Nanobody design against a Myxococcota glyoxalase family protein

A helical methionine, next to a loop glutamine, marked the site on this target, a glyoxalase/bleomycin resistance protein/dioxygenase from Myxococcota. The binder was a 116-residue nanobody, numbered sequentially along its chain. Every structure and every verdict on binding here was computed, not measured.

Target: MAIKSATPYLVFGGKAEEAIAFYSGALGAKVQTLQRFGDMQPDCPAAIKNWVAHAVIQFDSGATLMLSDGSPEDKPTPGSSTHVALDIDSAAQGKAAFDALSKGGTVSQPLIEAPWGAQFGALQDRYGIRWMFNVAKG

Starting binder: EVQLQASGGGLVQAGGSLRLSCAASRSLYSFLVVGWYRQAPGKQRELVASIFLFDFKLYPDSVKGRFAISRDNAENTVYLQMNSLKPEDTAVYYCNTRDYSGEEFWGQGTQVTVSS

The two are predicted to dock like this:
Amino acid sequence: MAIKSATPYLVFGGKAEEAIAFYSGALGAKVQTLQRFGDMQPDCPAAIKNWVAHAVIQFDSGATLMLSDGSPEDKPTPGSSTHVALDIDSAAQGKAAFDALSKGGTVSQPLIEAPWGAQFGALQDRYGIRWMFNVAKG
Amino acid sequence: EVQLQASGGGLVQAGGSLRLSCAASRSLYSFLVVGWYRQAPGKQRELVASIFLFDFKLYPDSVKGRFAISRDNAENTVYLQMNSLKPEDTAVYYCNTRDYSGEEFWGQGTQVTVSS
Repeated sequence: MAIKSATPYLVFGGKAEEAIAFYSGALGAKVQTLQRFGDMQPDCPAAIKNWVAHAVIQFDSGATLMLSDGSPEDKPTPGSSTHVALDIDSAAQGKAAFDALSKGGTVSQPLIEAPWGAQFGALQDRYGIRWMFNVAKG
Repeated sequence: EVQLQASGGGLVQAGGSLRLSCAASRSLYSFLVVGWYRQAPGKQRELVASIFLFDFKLYPDSVKGRFAISRDNAENTVYLQMNSLKPEDTAVYYCNTRDYSGEEFWGQGTQVTVSS
């Protein structure tokens, strides 16, 4: 068995485009691909034609996240047991990203020094996505 | 390269039923959307049914409630069940897929003719 990657797939139920813009500003993510229902199926109902059917965003390191609006028939239910963990190598950039991503959300663990020598924090963003930050001191 | 093989077309009386099949040359899991289009003489090709990620199915009003799309991922086959057929459903039916990069693939058409 050769698993080639494991990538978080985030579902937003109609808010994916807004979320992409938010993550671009907060995390420096750039859109690698974006396909909308209306781009693929021009006959689709107007209410969903601009919804994101599939998108990939990429960080400067080459790391990626995938996301979409999922099915218009289902609302995503944010859970408590899954987090996207970010490993960030700049203290200043890590704090700025943490503060930006927490806007409109909830900080569950403030970004503070951890026993392993980095800063650690956790939050739930305004879309219900849970994040952990491991920020190196360097 | 993707090959799509559509079959199951034919002549059917109005009010009847027909089931179309489309066998794909690779896993259906590799596609973002799979679906069926049709084209009647002198008309533009139009969407009939599609299945997106998370089993989201889309139908135009003209066939909603009469047609049902489904897939068998183990057999890499997409189906279109057509019920309560009308003469205006007469067309060449094509299966279609699009992958996660946005590349589109089309199968050969199968003729459906609905007699009054």

In the starting model, binder Leu32, Val33, Phe52 and Arg98 surrounded that methionine, the target's Met40, while framework Tyr37 hydrogen-bonded to the target's Gln41. CDR2 reached across to the target's strands and loops, and Tyr100 of CDR3 rested on the target's His54. Each variant was built on the best design so far, called the template, and compared with it.

Variant 1. Valine in place of Leu58, glycine in place of Arg98, methionine in place of Asp99 and histidine in place of Tyr100, scored against the target, gave a predicted loss in affinity. No reliable pose emerged. Leu58 in CDR2 had lain against the target's Gln41, Cys44 and Pro45, and Arg98 against its Met40. Shortening both may have removed support, but no single mutation could be blamed.

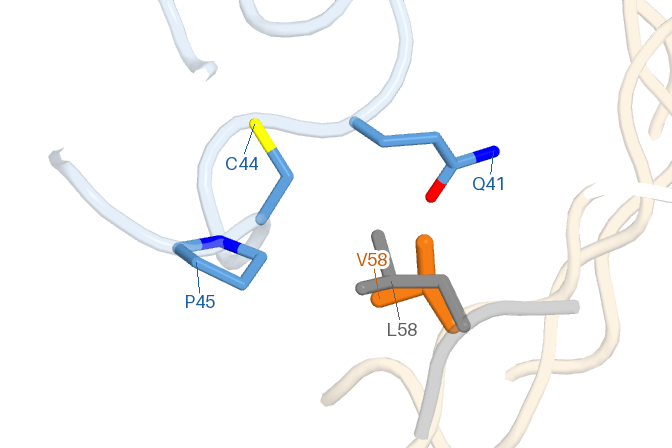
Valine in place of Leu58 near target Gln41, Cys44 and Pro45, with the old side chain gray, the new one orange and target residues blue. These views use one predicted model apiece and draw its polar contacts as dashes; some don't hold up in repeat predictions, and the text doesn't count them.

Variant 2. Incorporating tyrosine in place of Val33, leucine in place of Phe52 and histidine in place of Tyr100 was predicted to reduce affinity. Again the binder could not be placed with confidence. Val33 in CDR1 and Phe52 in CDR2 had both touched the target's Met40, so enlarging one and shrinking the other may have spoiled the fit around it.

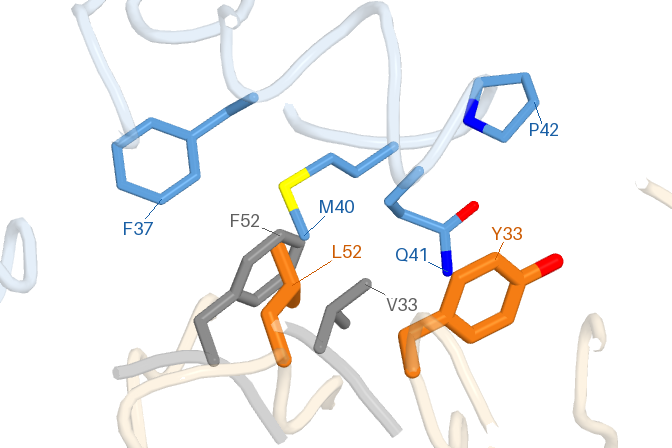
Leucine in place of Phe52 and tyrosine in place of Val33, near target Phe37, Met40 and Gln41.

Variant 3. With alanine in place of Val33, tyrosine in place of Phe54, valine in place of Leu58 and glutamine in place of Gly102, the binder lost much of its modelled affinity. Phe54 in CDR2 had sat against the target's Tyr9, Val11 and Gly70. An added hydroxyl there, or the trimming at 33 and 58, might have been responsible, but there was no dependable pose to inspect.

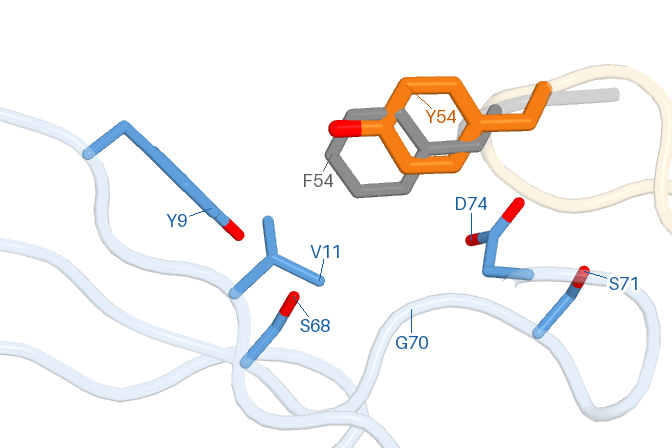
Tyrosine in place of Phe54, near target Tyr9, Val11 and Gly70.

Variant 4. Per the model, leucine in place of Phe56, phenylalanine in place of Tyr100 and glutamate in place of Gly102 probably left recognition of the target intact. Phe56 in CDR2 had spanned the target's Phe37, Ile48, Ser71, Pro72 and Glu73, whereas leucine reached only Phe37 and Pro72. Framework hydrogen bonds to the target's Gln41 and Asp43 also disappeared. Phe100 kept tyrosine's contacts, and Glu102 leaned on the target's Gln35, perhaps offsetting the losses. The template stayed.

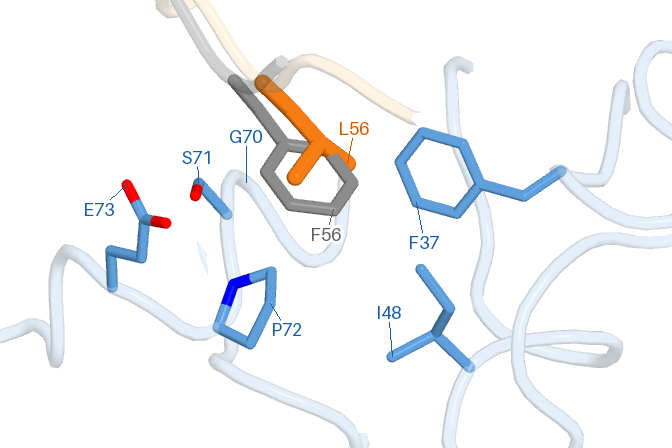
Leucine in place of Phe56, near target Phe37, Ile48 and Pro72.

Variant 5. The short version for leucine in place of Val33, methionine in place of Leu53 and tryptophan in place of Arg98 was a prediction of better binding. Leu33 touched the target's Gln41 as well as Met40, Trp98 took over arginine's contact with Met40, and Met53 stayed on the target's Tyr9. Binder Ser50 replaced Tyr37 as the hydrogen-bond partner of Gln41. Larger nonpolar side chains plausibly enclosed the target methionine better, though the credit belonged to the set. This became the template.

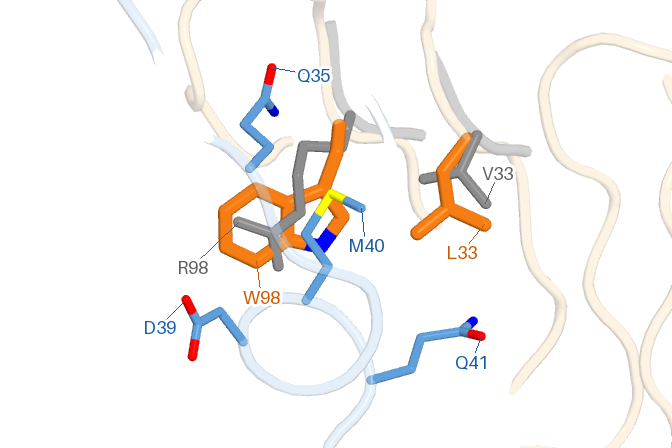
Tryptophan in place of Arg98 and leucine in place of Val33, near target Met40 and Gln41.

Variant 6. Carrying histidine in place of Phe56, the binder was predicted to bind less well than the template. Histidine touched only the target's Ser71, giving up Phe37, Ile48, Pro72 and Glu73. The smaller, more polar ring seemed a poor match for this largely hydrophobic patch.

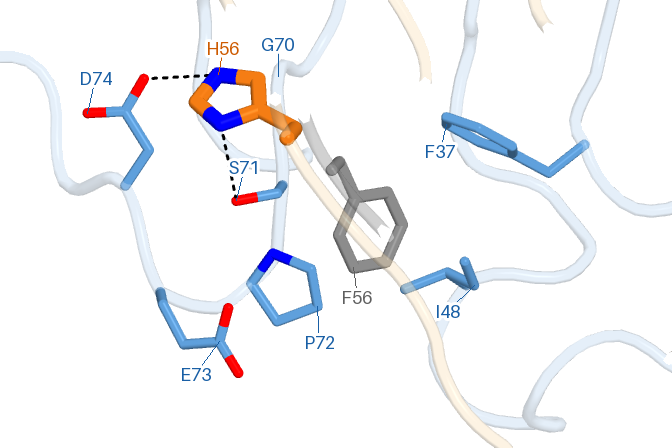
Histidine in place of Phe56, near target Phe37, Ile48, Ser71 and Pro72.

Variant 7. Tyrosine in place of Phe56 gave essentially no change in computed affinity. It met the same target residues as phenylalanine, suggesting that the six-membered ring did the work and the hydroxyl was simply tolerated. The template kept Phe56.

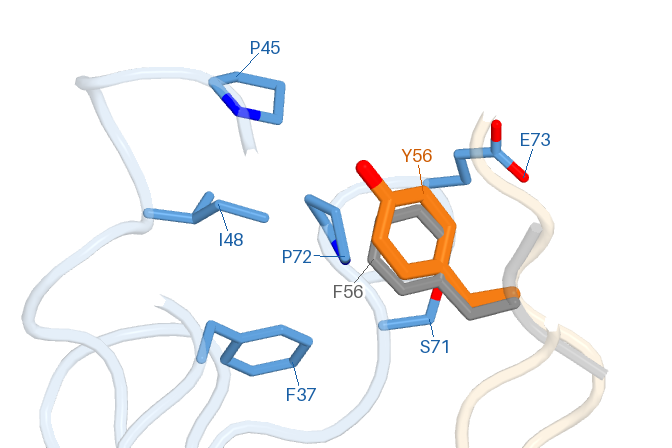
Tyrosine in place of Phe56, near target Phe37, Ile48, Pro72 and Glu73.

Variant 8. Incorporating arginine in place of Tyr100 was expected to boost affinity. Both side chains lay against the target's His54, so the local contacts did not explain the gain. Elsewhere, binder Tyr37 regained its hydrogen bond to the target's Gln41, and binder Phe52 and Phe54 settled onto target Met40 and Tyr9 respectively, while a few other contacts lapsed. The binder may have seated slightly differently. Arg100 was carried forward.

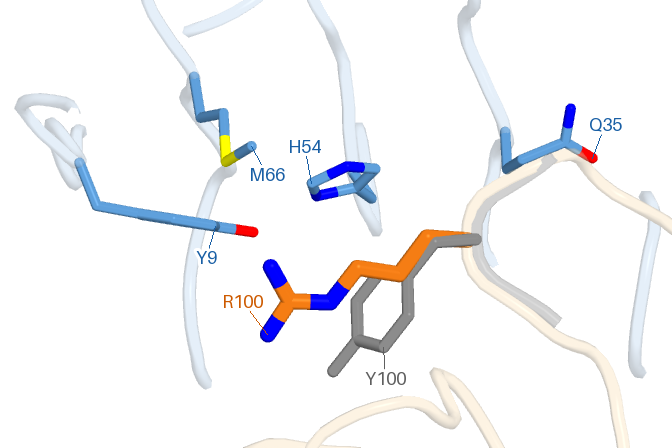
Arginine in place of Tyr100, near target Gln35, His54 and Met66.

Variant 9. The variant with threonine in place of Leu33, arginine in place of Trp98 and tyrosine in place of Arg100 lost predicted affinity by a wide margin. Positions 33 and 98 still touched the target's Met40, and Tyr100 even made a backbone hydrogen bond to its Gln35. Two mutations reversed earlier accepted ones, however, and the target methionine now had more polar neighbours, which probably suited it less well.

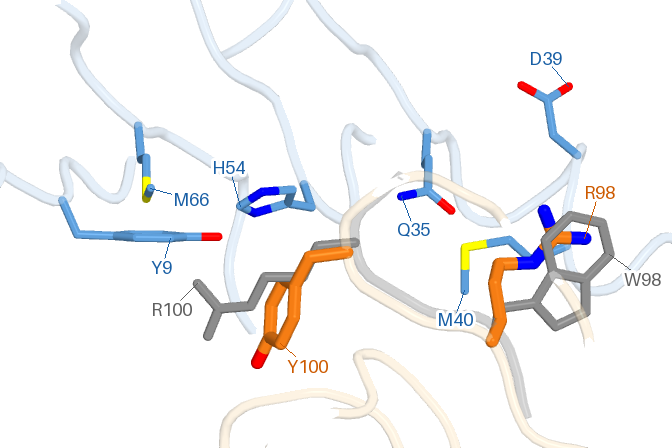
Tyrosine in place of Arg100 and arginine in place of Trp98, near target Gln35, Met40 and His54.

Variant 10. Per the model, leucine in place of Phe56, this time alone, probably impaired recognition of the target. Leucine touched the target's Phe37 and Pro72 but let go of Ile48 and Glu73, and binder Tyr37 lost its hydrogen bond to target Gln41. A branched chain apparently covered this patch less well than a ring. In variant 4, the accompanying mutations or the different template may have hidden that cost.

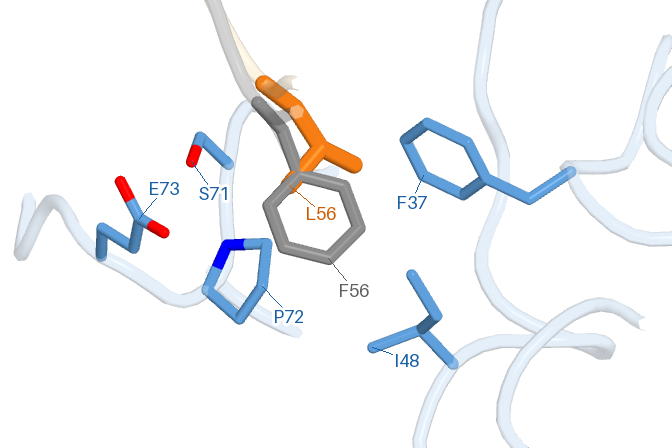
Leucine in place of Phe56, near target Ile48, Pro72 and Glu73.

Variant 11. For valine in place of Leu32, tyrosine in place of Phe56, glutamine in place of Ser101 and proline in place of Gly102, the short version was likely better binding in the model. Val32 in CDR1 exchanged the target's Gln35 for its Ala53. In CDR3, Pro102 now rested on that glutamine and Asp99 formed a backbone hydrogen bond to it, while Gln101 only grazed the target's Thr33. Tyr56 added target Phe37 and Ser71 to its contacts. Proline may have steadied CDR3, and tyrosine alone had earlier been neutral, but the gain could not be apportioned. All four entered the template.

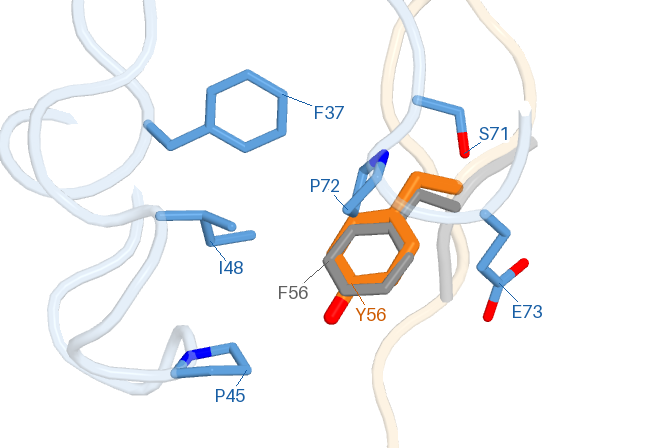
Tyrosine in place of Phe56, near target Phe37, Ile48, Ser71 and Pro72.

Variant 12. Carrying tyrosine in place of Phe54, isoleucine in place of Tyr56 and phenylalanine in place of Trp98, the binder was severely impaired in predicted binding. No trustworthy pose was found. In the template, Trp98 both covered the target's Met40 and hydrogen-bonded to its backbone, and phenylalanine has no ring NH to donate. Losing the ring at 56 probably added to the cost.

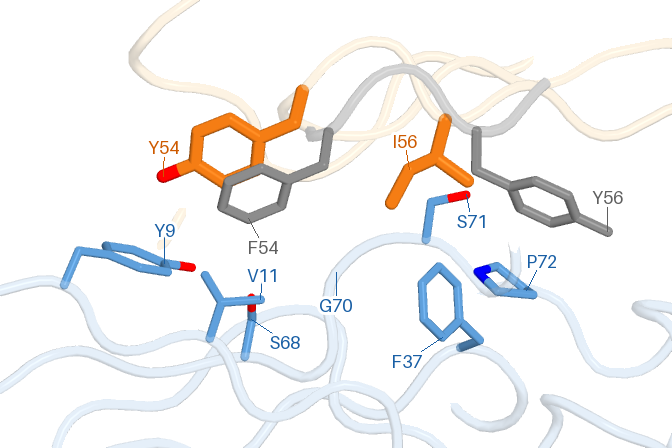
Isoleucine in place of Tyr56 and tyrosine in place of Phe54, near target Tyr9, Val11, Phe37 and Pro72.

Variant 13. Phenylalanine in place of Tyr29, alanine in place of Leu33, threonine in place of Phe52 and glycine in place of Pro102 gave a large loss in computed affinity. Position 29 made no lasting contact either way, and Ala33 still touched the target's Met40. Thr52 lost the target's Phe37 and only brushed Gln41, while Gly102 nearly left its Gln35. Binder Tyr37 and Leu47 also released target Gln41. Removing so much bulk probably left the interface underfilled.

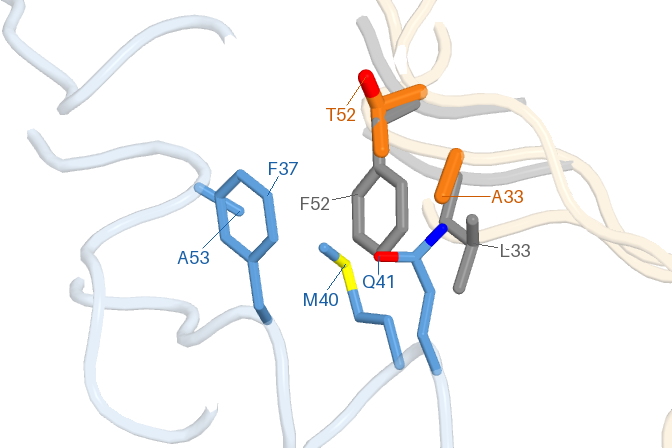
Threonine in place of Phe52 and alanine in place of Leu33, near target Phe37, Met40 and Gln41.

Variant 14. Incorporating tryptophan in place of Arg100 reduced modelled affinity. Tryptophan kept the target's His54 and added its Met66, so the contacts did not account for the loss. Since arginine had also beaten tyrosine, a flexible, charged chain may have suited this spot better than a bulky ring.

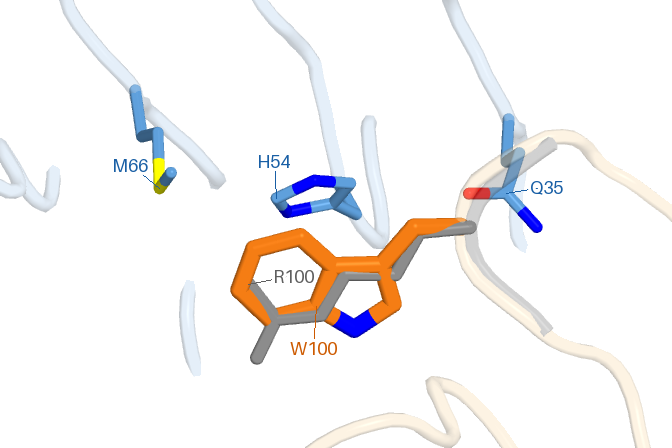
Tryptophan in place of Arg100, near target His54 and Met66.

Variant 15. With serine in place of Tyr56, the binder lost a great deal of predicted affinity. Serine hydrogen-bonded to the target's Ser71 and Asp74 but abandoned Phe37, Ile48, Pro72 and Glu73. Binder Phe54 also slipped off target Gly70. The new polar contacts apparently could not repay the loss of the ring's broad surface.

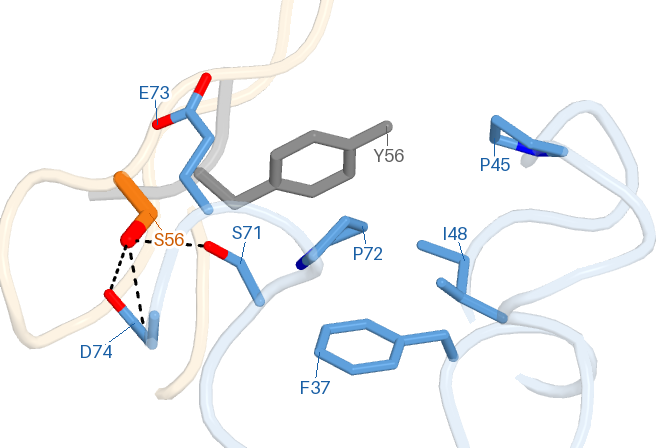
Serine in place of Tyr56, near target Phe37, Ile48, Ser71 and Asp74.

Variant 16. Per the model, phenylalanine in place of Met53 probably left recognition about as it was. This CDR2 position kept the target's Tyr9 and lost its His54. The neighbouring binder Phe54 shifted from target Tyr9 and Val11 toward Phe37 and Ala53, in what looked like an even exchange of hydrophobic contacts. The template retained Met53.

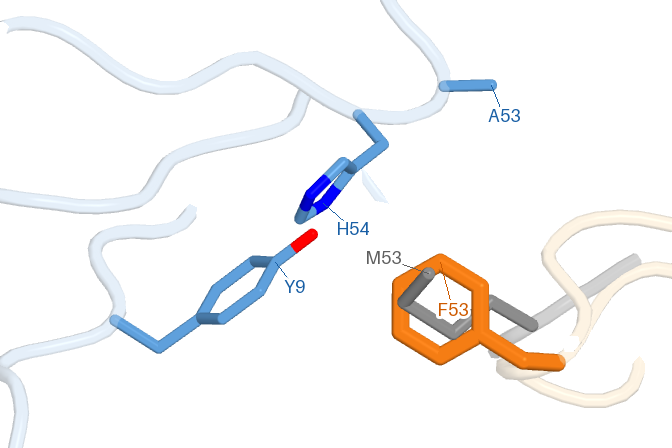
Phenylalanine in place of Met53, near target Tyr9, Ala53 and His54.

Variant 17. The short version for tyrosine in place of Phe54 was likely worse binding, as computed. Tyrosine hydrogen-bonded to the backbone of the target's Ala53 and stayed on Gly70, but left Tyr9 and Val11. Accommodating the hydroxyl seemingly drew the ring off its hydrophobic seat, which may also have contributed in variants 3 and 12.

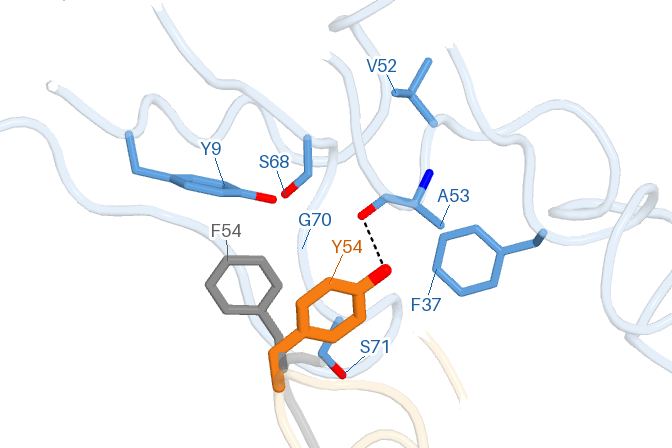
Tyrosine in place of Phe54, near target Tyr9, Ala53 and Gly70.

Variant 18. Carrying methionine in place of Phe52, threonine in place of Asp99 and asparagine in place of Arg100, the binder was predicted to bind far less well than the template. Thr99 kept the backbone hydrogen bond to the target's Gln35, and Asn100 still touched its His54. Met52 held the target's Phe37, but both it and binder Leu58 lost target Gln41. Weaker packing there and the removal of arginine were both plausible causes.

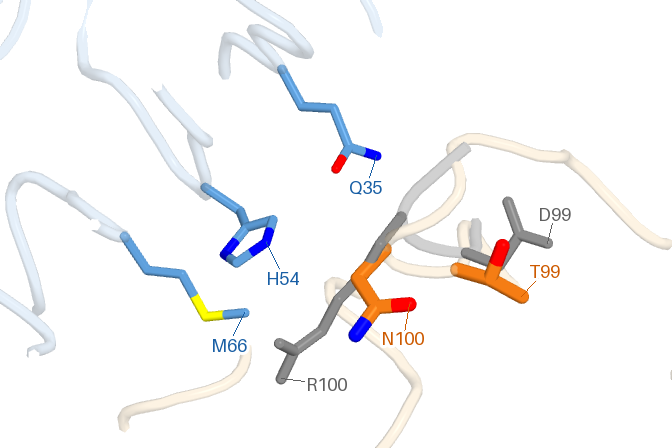
Asparagine in place of Arg100 and threonine in place of Asp99, near target Gln35 and His54.

The best design overall was variant 11, which had a confidently modelled interface and far better predicted binding than the start. It differed from the start by Val32, Leu33, Met53, Tyr56, Trp98, Arg100, Gln101 and Pro102.

Final binder: EVQLQASGGGLVQAGGSLRLSCAASRSLYSFVLVGWYRQAPGKQRELVASIFMFDYKLYPDSVKGRFAISRDNAENTVYLQMNSLKPEDTAVYYCNTWDRQPEEFWGQGTQVTVSS

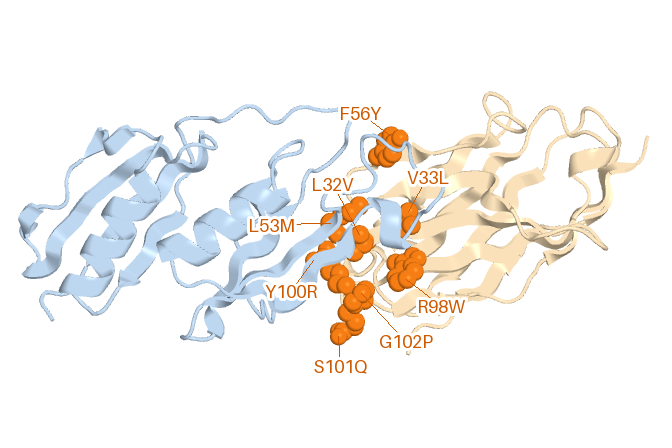
The final complex, with the target pale blue, the binder pale orange and the side chains that differ from the start as orange spheres.

The predictions favored nonpolar cover for the target's Met40, supplied by binder Val32, Leu33 and Trp98, although these were only tested in combination. They also favored keeping the target's Gln41 engaged, through hydrogen bonds from binder Tyr37 and Ser50 and packing from Leu47, Phe52 and Leu58. Every variant that replaced Phe52 or shortened Leu58 fared worse, always alongside other mutations. At the target's Gln35, the preferred design used Pro102 and the backbone of residue 99.

Single mutations gave the firmest guidance. The predictions favored phenylalanine or tyrosine at binder position 56, against the target's Phe37, Ile48 and Pro72, and disfavored histidine, leucine and especially serine. They preferred phenylalanine to tyrosine at 54, against the target's Tyr9 and Val11, and accepted methionine or phenylalanine at 53. At 100, beside the target's His54, they put arginine ahead of tyrosine and tryptophan. The trade to avoid was giving up aromatic packing in CDR2 for a new hydrogen bond, which lowered predicted affinity at both 54 and 56.